Binding a Mixed Surface on an Ant Lysine Methyltransferase

A surface of exposed loops, acidic side chains and scattered aromatic rings asks a binder to cover greasy patches while replacing the water it strips from polar groups. The protein-lysine N-methyltransferase ALC60_12581, from Formicidae, posed this problem for an 88-residue helical minibinder. All structures and outcomes here were computed by a prediction model, and none was measured.

Target sequence: MTERTGEELTSSELGTLEFWEYVYAQELDNFHDHGDVGEIWFGAANTRKVVRWIATKLDLNKESDKIIDVGCGNAMTLVELAREGFANLTGVDYSQKGIDLARIVLNDNNLPNVKIEICDILNNTLPHDFKVVHDKGTYDAISINPEDPMAKRQKYIENIYRILLPGGYFILTSCNWTKEELLKHFANR

Starting binder: MSLEEEADDKLDELLEKALEIRFSDPELFDKLVLQANRAASVQHNNPEKRRKRLEELKALREEIEDPEIREKHQEMVDVLEEEIEAVR

Modelled complex:
């Protein structure tokens, strides 16, 4: 029995691979022409605030604790995390164009050791050893995908719990869900 | 507070208020999410793109009827216009 309020969002092209492939293809061209990393969704200053909070408010070992960015896009969150001294960073995105952009951005910032992999968080065998799982907008995109968004949300949640270490942290930024709705979604576990 | 930080604060305020219409006007909600996020992205070395994104956000005003959302929309537009002028 599903809750009516906030349970099903209206579908949107923003939830589709085709949209994100198009976005990242344009951003690849912009990077080559202008050195422009593309759009930093939810704001660059907001991204820096979240990264600073991770670096200063959580009890983390910057040398050894593994952090993954799910739906990493242009990798700018990973760049900011590296600037805070985190040494064990992974980014994943299901868009090949997004991954291509991420690699170029990371190389331009002299961060060749950040691991970047094409990966669908809904269907993966990622290791179960991340201390921090970060998501900015990927759960939103999944929630508004026109194909079975409820089932995809449940699979996402299962996979986040699976890859996260006991006592690990899940950090989620959303514009499609309220905090209360998100807490209900993830409390099932 | 920098203009970049202020623009991101206005983004947050606009999108938080816009949640009130995500079920009653989901098409407008999606447009606000897309265009506000695009406009708030700071791209110091691509001023034509910044102007284009701002104009796309401004164009949505004609579709916004809710006075509180219109107010937050205008506040964000104002900060972004100030940011573009400051780069000149």
């Amino acid at each position: 029995m599903t809750e009516r309020t906030g349970e099903e969002l209206t579908s949107s092209e923003l939830g589709t691979l085709e949209f994100w492939e198009y976005v990242y293809a344009q951003e690849l061209d912009n990077f080559h022409d202008h050195g422009d990393v593309g759009e930093i969704w939810f704001g660059a200053a907001n991204t820096r605030k979240v990264v600073r909070w991770i670096a200063t408010k959580l009890d983390l070992n910057k040398e050894s604790d593994k952090i993954i960015d799910v739906g990493c896009g242009n990798a700018m969150t990973l760049v900011e995390l590296a600037r805070e001294g985190f040494a064990n960073l992974t980014g994943v995105d299901y868009s090949q164009k997004g991954i291509d952009l991420a690699r170029i951005v990371l190389n331009d910032n002299n961060l060749p050791n950040v691991k970047i992999e094409i990966c669908d968080i809904l269907n993966n065998t990622l290791p179960h050893d991340f201390k921090v799982v970060h998501d900015k907008g990927t759960y939103d995109a999944i929630s508004i995908n026109p194909e079975d968004p409820m089932a995809k949300r449940q699979k996402y949640i299962e996979n986040i719990y699976r890859i996260l270490l006991p006592g690990g942290y899940f950090i989620l930024t959303s514009c499609n869900w309220t905090k209360e709705e998100l807490l209900k979604h993830f409390a099932n576990r | 507070m920098s203009l970049e930080e202020e623009a991101d604060d206005k983004l947050d305020e606009l999108l938080e208020k816009a949640l009130e219409i995500r079920f009653s006007d989901p098409e407008l909600f999606d447009k606000l999410v897309l265009q506000a996020n695009r406009a708030a992205s700071v791209q110091h070395n691509n001023p034509e793109k910044r102007r284009k994104r701002l104009e796309e956000l401004k164009a949505l005003r004609e579709e916004i009827e809710d006075p509180e959302i219109r107010e937050k929309h205008q506040e964000m537009v104002d900060v972004l216009e100030e940011e573009i002028e400051a780069v000149r």

Each design was compared with the baseline, the best design up to that point. Mutated positions always belonged to the binder.

The first design introduced arginine in place of Phe29 and tyrosine in place of His44, and predicted binding improved. On the second helix, a ring resting against the target's Asn176 gave way to a hydrogen bond, a plausible match for an amide. Neither residue at loop position 44 made steady contact. The binder's Leu15 also settled against the target's Phe42 and Cys175, so the gain may have been spread out. Both mutations entered the baseline.

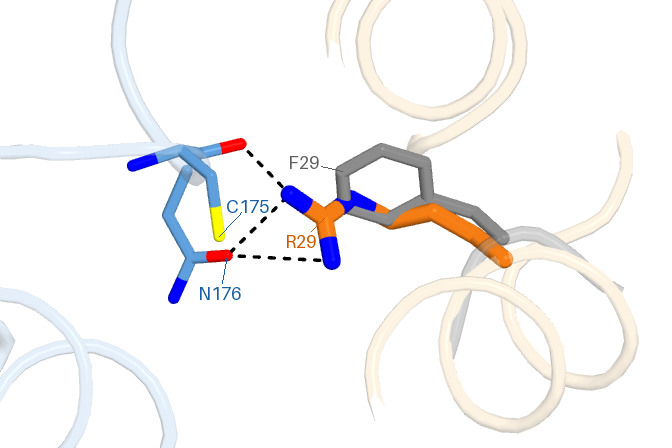
Arginine in place of Phe29 near the target's Cys175 and Asn176, with the old side chain gray, the new one orange and target residues blue. Each close-up shows one of several predicted models, with close polar atoms joined by dashes; the text follows the consensus of the predictions, so the two can differ.

With lysine in place of both Arg29 and Arg53, modelled binding paralleled the baseline, which was kept. Lys29 hydrogen-bonded to the target's Asn176 and the backbone of Cys175. Lys53, on the third helix, lost the salt bridge to the target's Glu39, suggesting that this bridge was dispensable or its loss offset.

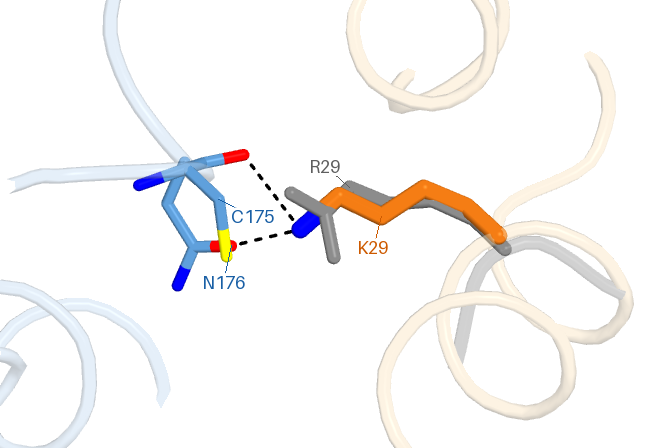
Lysine in place of Arg29, beside the target's Cys175 and Asn176.

Lysine in place of Arg38, with arginine in place of Val42, was predicted to be far worse. Arg38, on the second helix, had lain against the target's Glu39 and paired with its charge; lysine hardly reached it. Arg42 only grazed the target, and the binder's Ser41 lost its hydrogen bonds to the target's Ile40. Keeping a positive charge was apparently not enough.

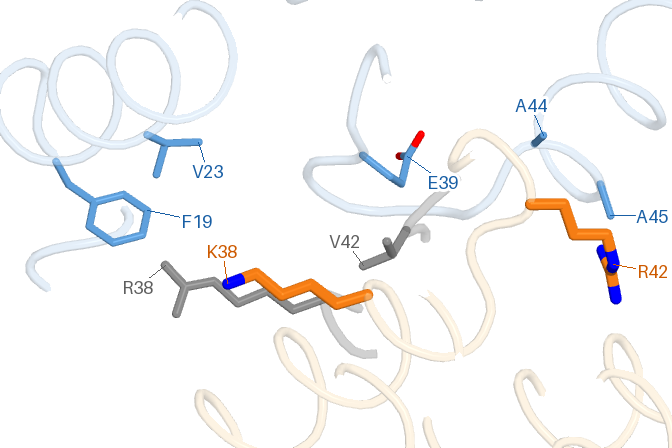
Lysine in place of Arg38 and arginine in place of Val42, with the target's Glu39, Ala44 and Ala45.

Glutamate in place of Phe23 and asparagine in place of Arg29 sharply reduced computed engagement. Phe23, on the first helix, had covered the target's Gly6, Glu7 and Leu9, whereas glutamate, perhaps repelled by this acidic loop, found no steady partner. The shorter Asn29 lost the hydrogen bond to the target's Asn176.

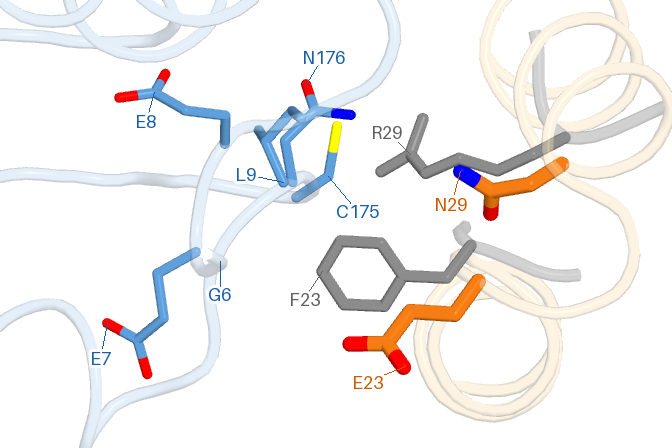
Glutamate in place of Phe23 and asparagine in place of Arg29, with the target's Gly6 to Leu9 and Asn176.

Given arginine in place of both Leu19 and Lys49, the binder was expected to bind more tightly. Arg19, on the first helix, retained leucine's packing along the target's Asn176 to Thr178 and extended it to Cys175. On the third helix, Lys49 had paired with the target's Asp36; Arg49 reached Glu27 and Glu39 as well and lay against Asn30. A broad guanidinium group probably suited these clustered acids. Both mutations were carried forward.

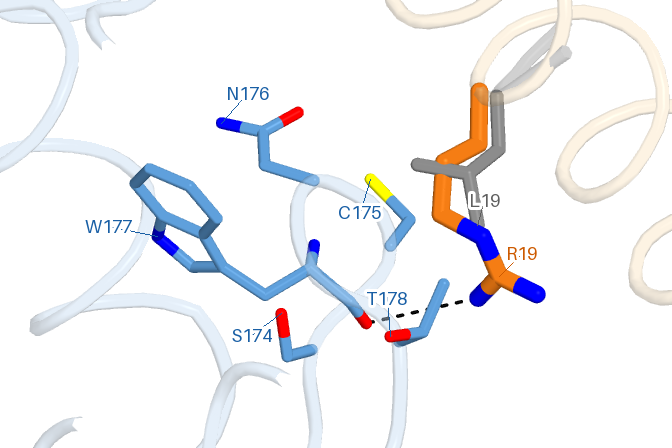
Arginine in place of Leu19, along the target's Ser174 to Thr178.

Tyrosine in place of Arg19 and isoleucine in place of Phe23 brought a steep decline in predicted binding. The old residues had lain along the target's Cys175 to Thr178 and against its Glu7 and Leu9, respectively. The model could not place the variant reliably, so no new contacts explained the result.

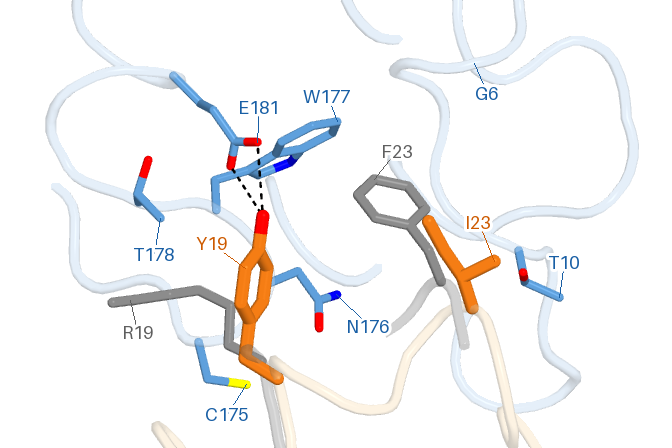
Tyrosine in place of Arg19 and isoleucine in place of Phe23, with the target's Gly6, Thr10 and Cys175 to Thr178.

A design with phenylalanine in place of Arg29 and isoleucine in place of Asp30 fell far short of the baseline in the model. Arg29, by then only brushing the target, became a ring against its Asn176. Ile30 packed on the target's Ser11, Leu14 and Ile144 but gave up aspartate's hydrogen bond to Ser12. Added nonpolar contact seemingly could not replace that polar match, though neither mutation was tested alone.

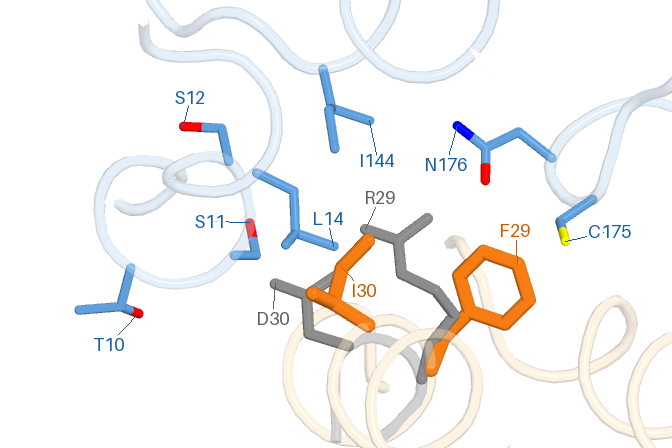
Isoleucine in place of Asp30 and phenylalanine in place of Arg29, with the target's Ser12, Leu14, Ile144 and Asn176.

For tyrosine in place of Val33 and tryptophan in place of Asn37, both on the second helix, the predicted verdict was much worse. Tyr33 added hydrogen bonds to the target's Cys175 and Asn176. Trp37 still touched the target's Trp41 but lost asparagine's hydrogen bond to the Phe42 backbone. The binder's Leu34 also left Trp41, hinting that the larger rings crowded the helix.

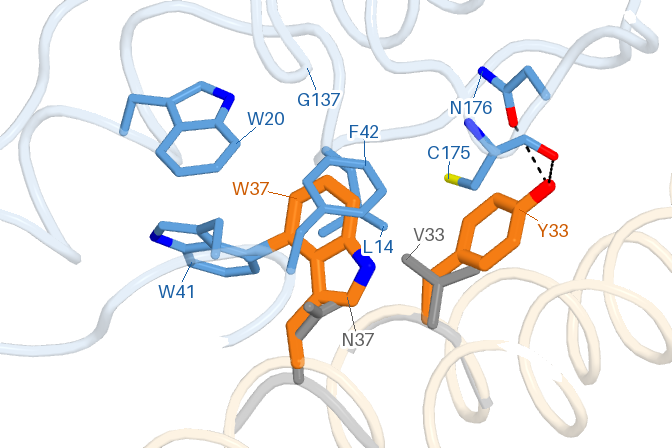
Tryptophan in place of Asn37 and tyrosine in place of Val33, with the target's Trp41, Phe42, Cys175 and Asn176.

Arginine in place of Phe23, with phenylalanine in place of Leu34, lowered modelled engagement greatly. Arg23 traded packing on the target's Glu7 and Leu9 for hydrogen bonds to the backbone of Glu7 and Glu8. Phe34 reached beyond the target's Trp41 to Phe19 and Val23. These gains may not have repaid the loss of aromatic cover at position 23.

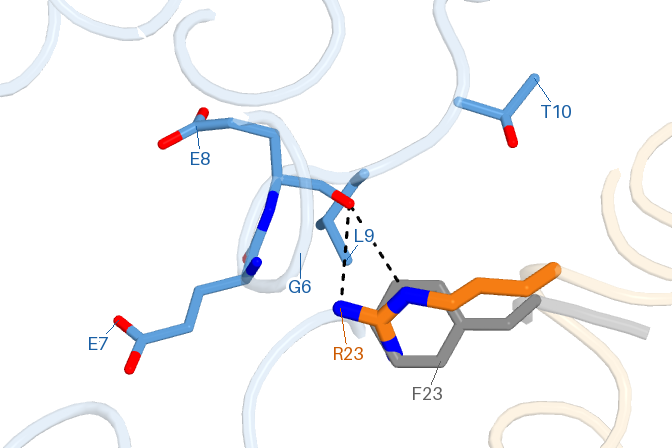
Arginine in place of Phe23, beside the target's Gly6 to Thr10.

With phenylalanine in place of Asp9 and lysine in place of Arg29, variant and baseline were predicted to bind about equally, and the baseline stood. The first helix lost its salt bridge from position 9 to the target's Lys49, while Lys29 hydrogen-bonded to the target's Asn176. Either both changes mattered little or they cancelled.

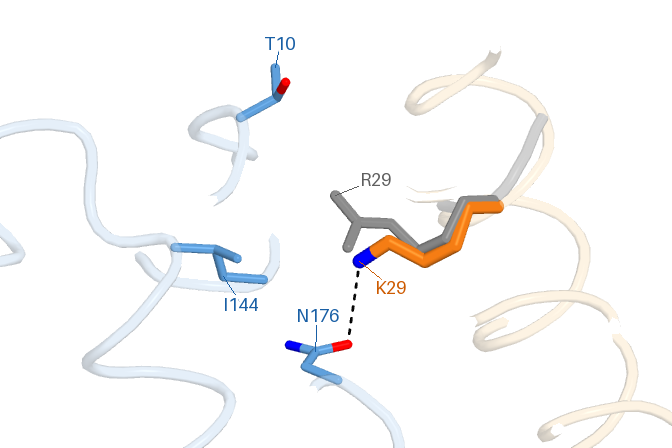
Lysine in place of Arg29, near the target's Thr10, Ile144 and Asn176.

Introducing lysine in place of Glu4 and isoleucine in place of Leu15, both on the first helix, caused a large drop in computed binding. The charge reversal removed a salt bridge to the target's Arg48 and probably introduced repulsion. Isoleucine, branched nearer the backbone than leucine, kept contact with the target's Cys175 but lost its Phe42.

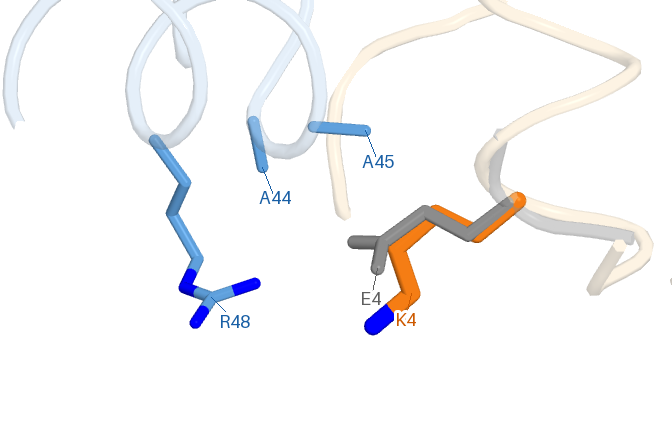
Lysine in place of Glu4, with the target's Ala44, Ala45 and Arg48.

The design with histidine in place of Ser41 and phenylalanine in place of Arg49 underperformed the baseline in prediction. His41, on the second helix, extended its packing from the target's Glu39 to Ile40. Phe49, however, had no charge to offer the target's Glu27, Asp36 and Glu39, and those lost salt bridges were the likelier cause.

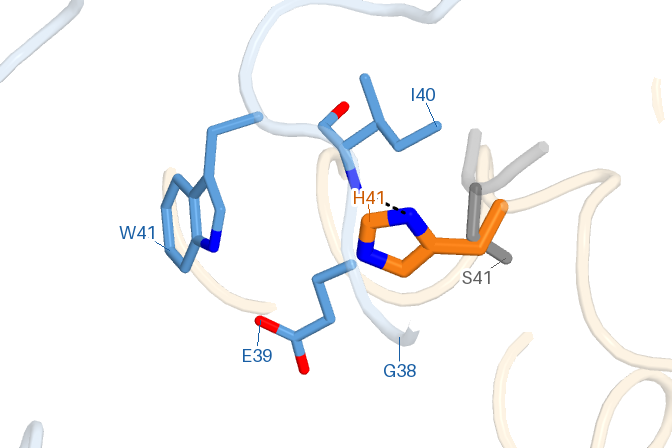
Histidine in place of Ser41, beside the target's Gly38 to Trp41.

Tyrosine in place of Arg29 and arginine in place of Gln43 were, in a word, better by the model's estimate. Where arginine had made only glancing contact, Tyr29 packed against the target's Asn176 and hydrogen-bonded to it and to the Cys175 backbone, uniting a ring with a polar tip. Loop position 43 made no steady contact either way. The binder's Tyr44 gained a hydrogen bond to the target's Arg48, although its Arg49 lost the bridges to Asp36 and Glu39. Both mutations joined the baseline.

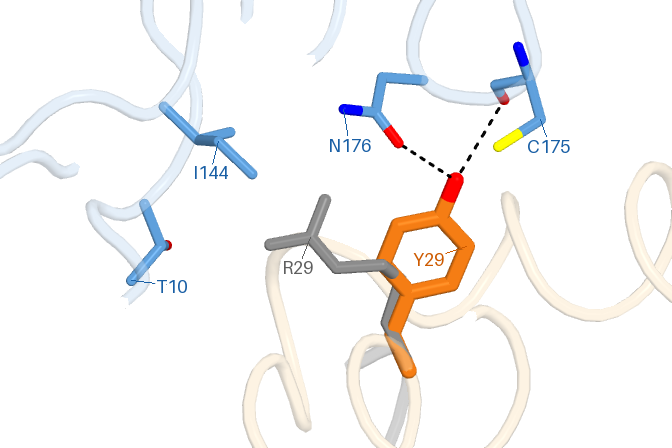
Tyrosine in place of Arg29, with the target's Thr10, Ile144, Cys175 and Asn176.

Tyrosine in place of Glu4 and leucine in place of Arg22 left predicted engagement far below the baseline. Glu4 had paired with the target's Arg48, while Arg22, further along the first helix, had bonded to its Glu181 and Asn176 backbone. Neither replacement could form a salt bridge, and no dependable binding geometry emerged.

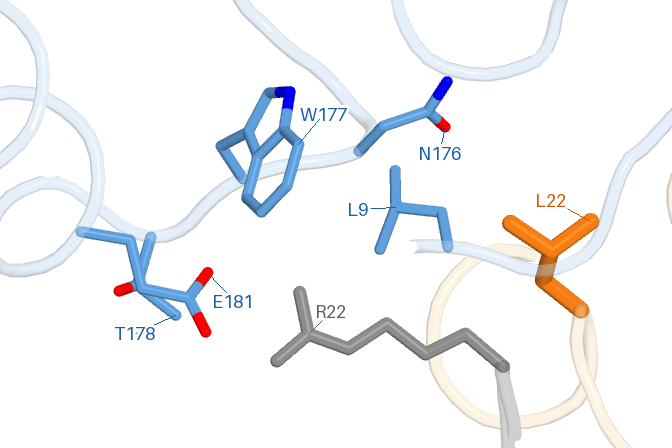
Leucine in place of Arg22, near the target's Asn176 and Glu181.

Asparagine in place of Arg22, with serine in place of Phe23, was expected to bind much more weakly. The position of the binder was again uncertain. Presumably these small residues could neither pair with the target's Glu181 nor cover its Thr5, Gly6 and Leu9.

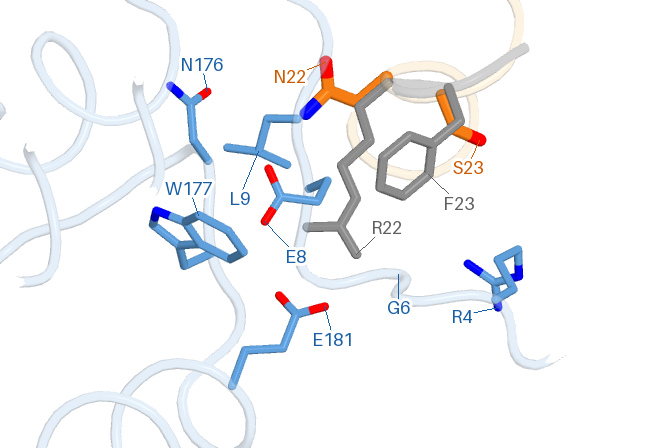
Asparagine in place of Arg22 and serine in place of Phe23, with the target's Gly6, Leu9, Asn176 and Glu181.

Proline in place of Glu5 and glutamate in place of Arg22 produced a severe decline in modelled binding, with no trustworthy structure to inspect. Glu5 had only skimmed the target's Ala45, but proline may have disturbed the helix, and Glu22 would have faced the like charge of the target's Glu181.

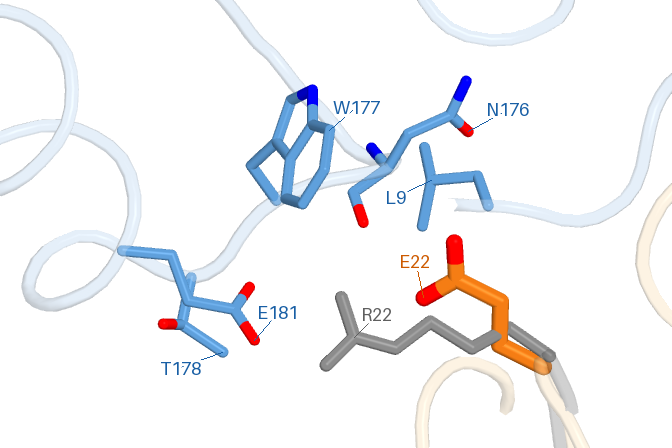
Glutamate in place of Arg22, overlaid on the earlier design's pose near the target's Asn176 and Glu181.

The best design overall carried Arg19, Tyr29, Arg43, Tyr44 and Arg49. Its interface was modelled with confidence, and it was predicted to bind far better than the starting design.

Final binder: MSLEEEADDKLDELLEKAREIRFSDPELYDKLVLQANRAASVRYNNPERRRKRLEELKALREEIEDPEIREKHQEMVDVLEEEIEAVR

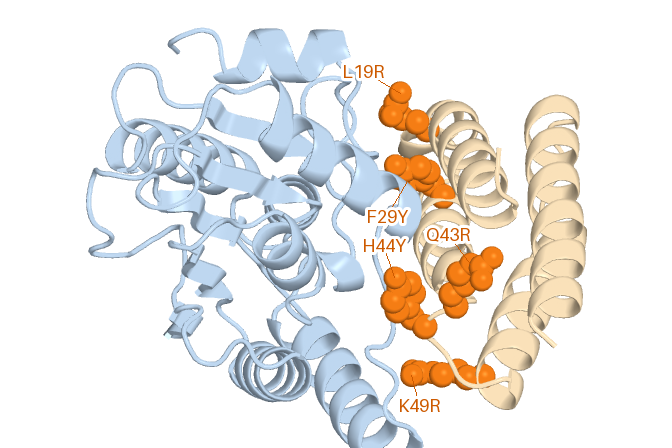
The final complex, with the target pale blue, the binder pale orange and side chains that differ from the start as orange spheres.

Because mutations came in pairs, the preferences at single positions remained inferences. Along the target's Cys175 to Glu181, the predictions favored long or aromatic side chains able to hydrogen-bond: the binder's Arg19, Arg22 and Tyr29. They favored nonpolar cover from the binder's Phe23 over the target's Gly6 and Leu9, Leu15 against Phe42, and Leu34 against Trp41, with compact Val33, Asp30 and Asn37 nearby, the latter two supplying hydrogen bonds. They also favored opposite charges, with the binder's Arg38 and Arg49 facing the target's Glu39 and Glu27, and its Glu4 facing Arg48. The binder's Asp8 hydrogen-bonded to the backbone of the target's Ala44 to Asn46 but was never varied, while the salt bridges from positions 9 and 53 appeared more expendable.

The predictions argued against replacing the binder's Arg22 or Phe23, reversing paired charges, crowding the second helix with large rings, and assuming that lysine could always stand in for arginine, or isoleucine for leucine.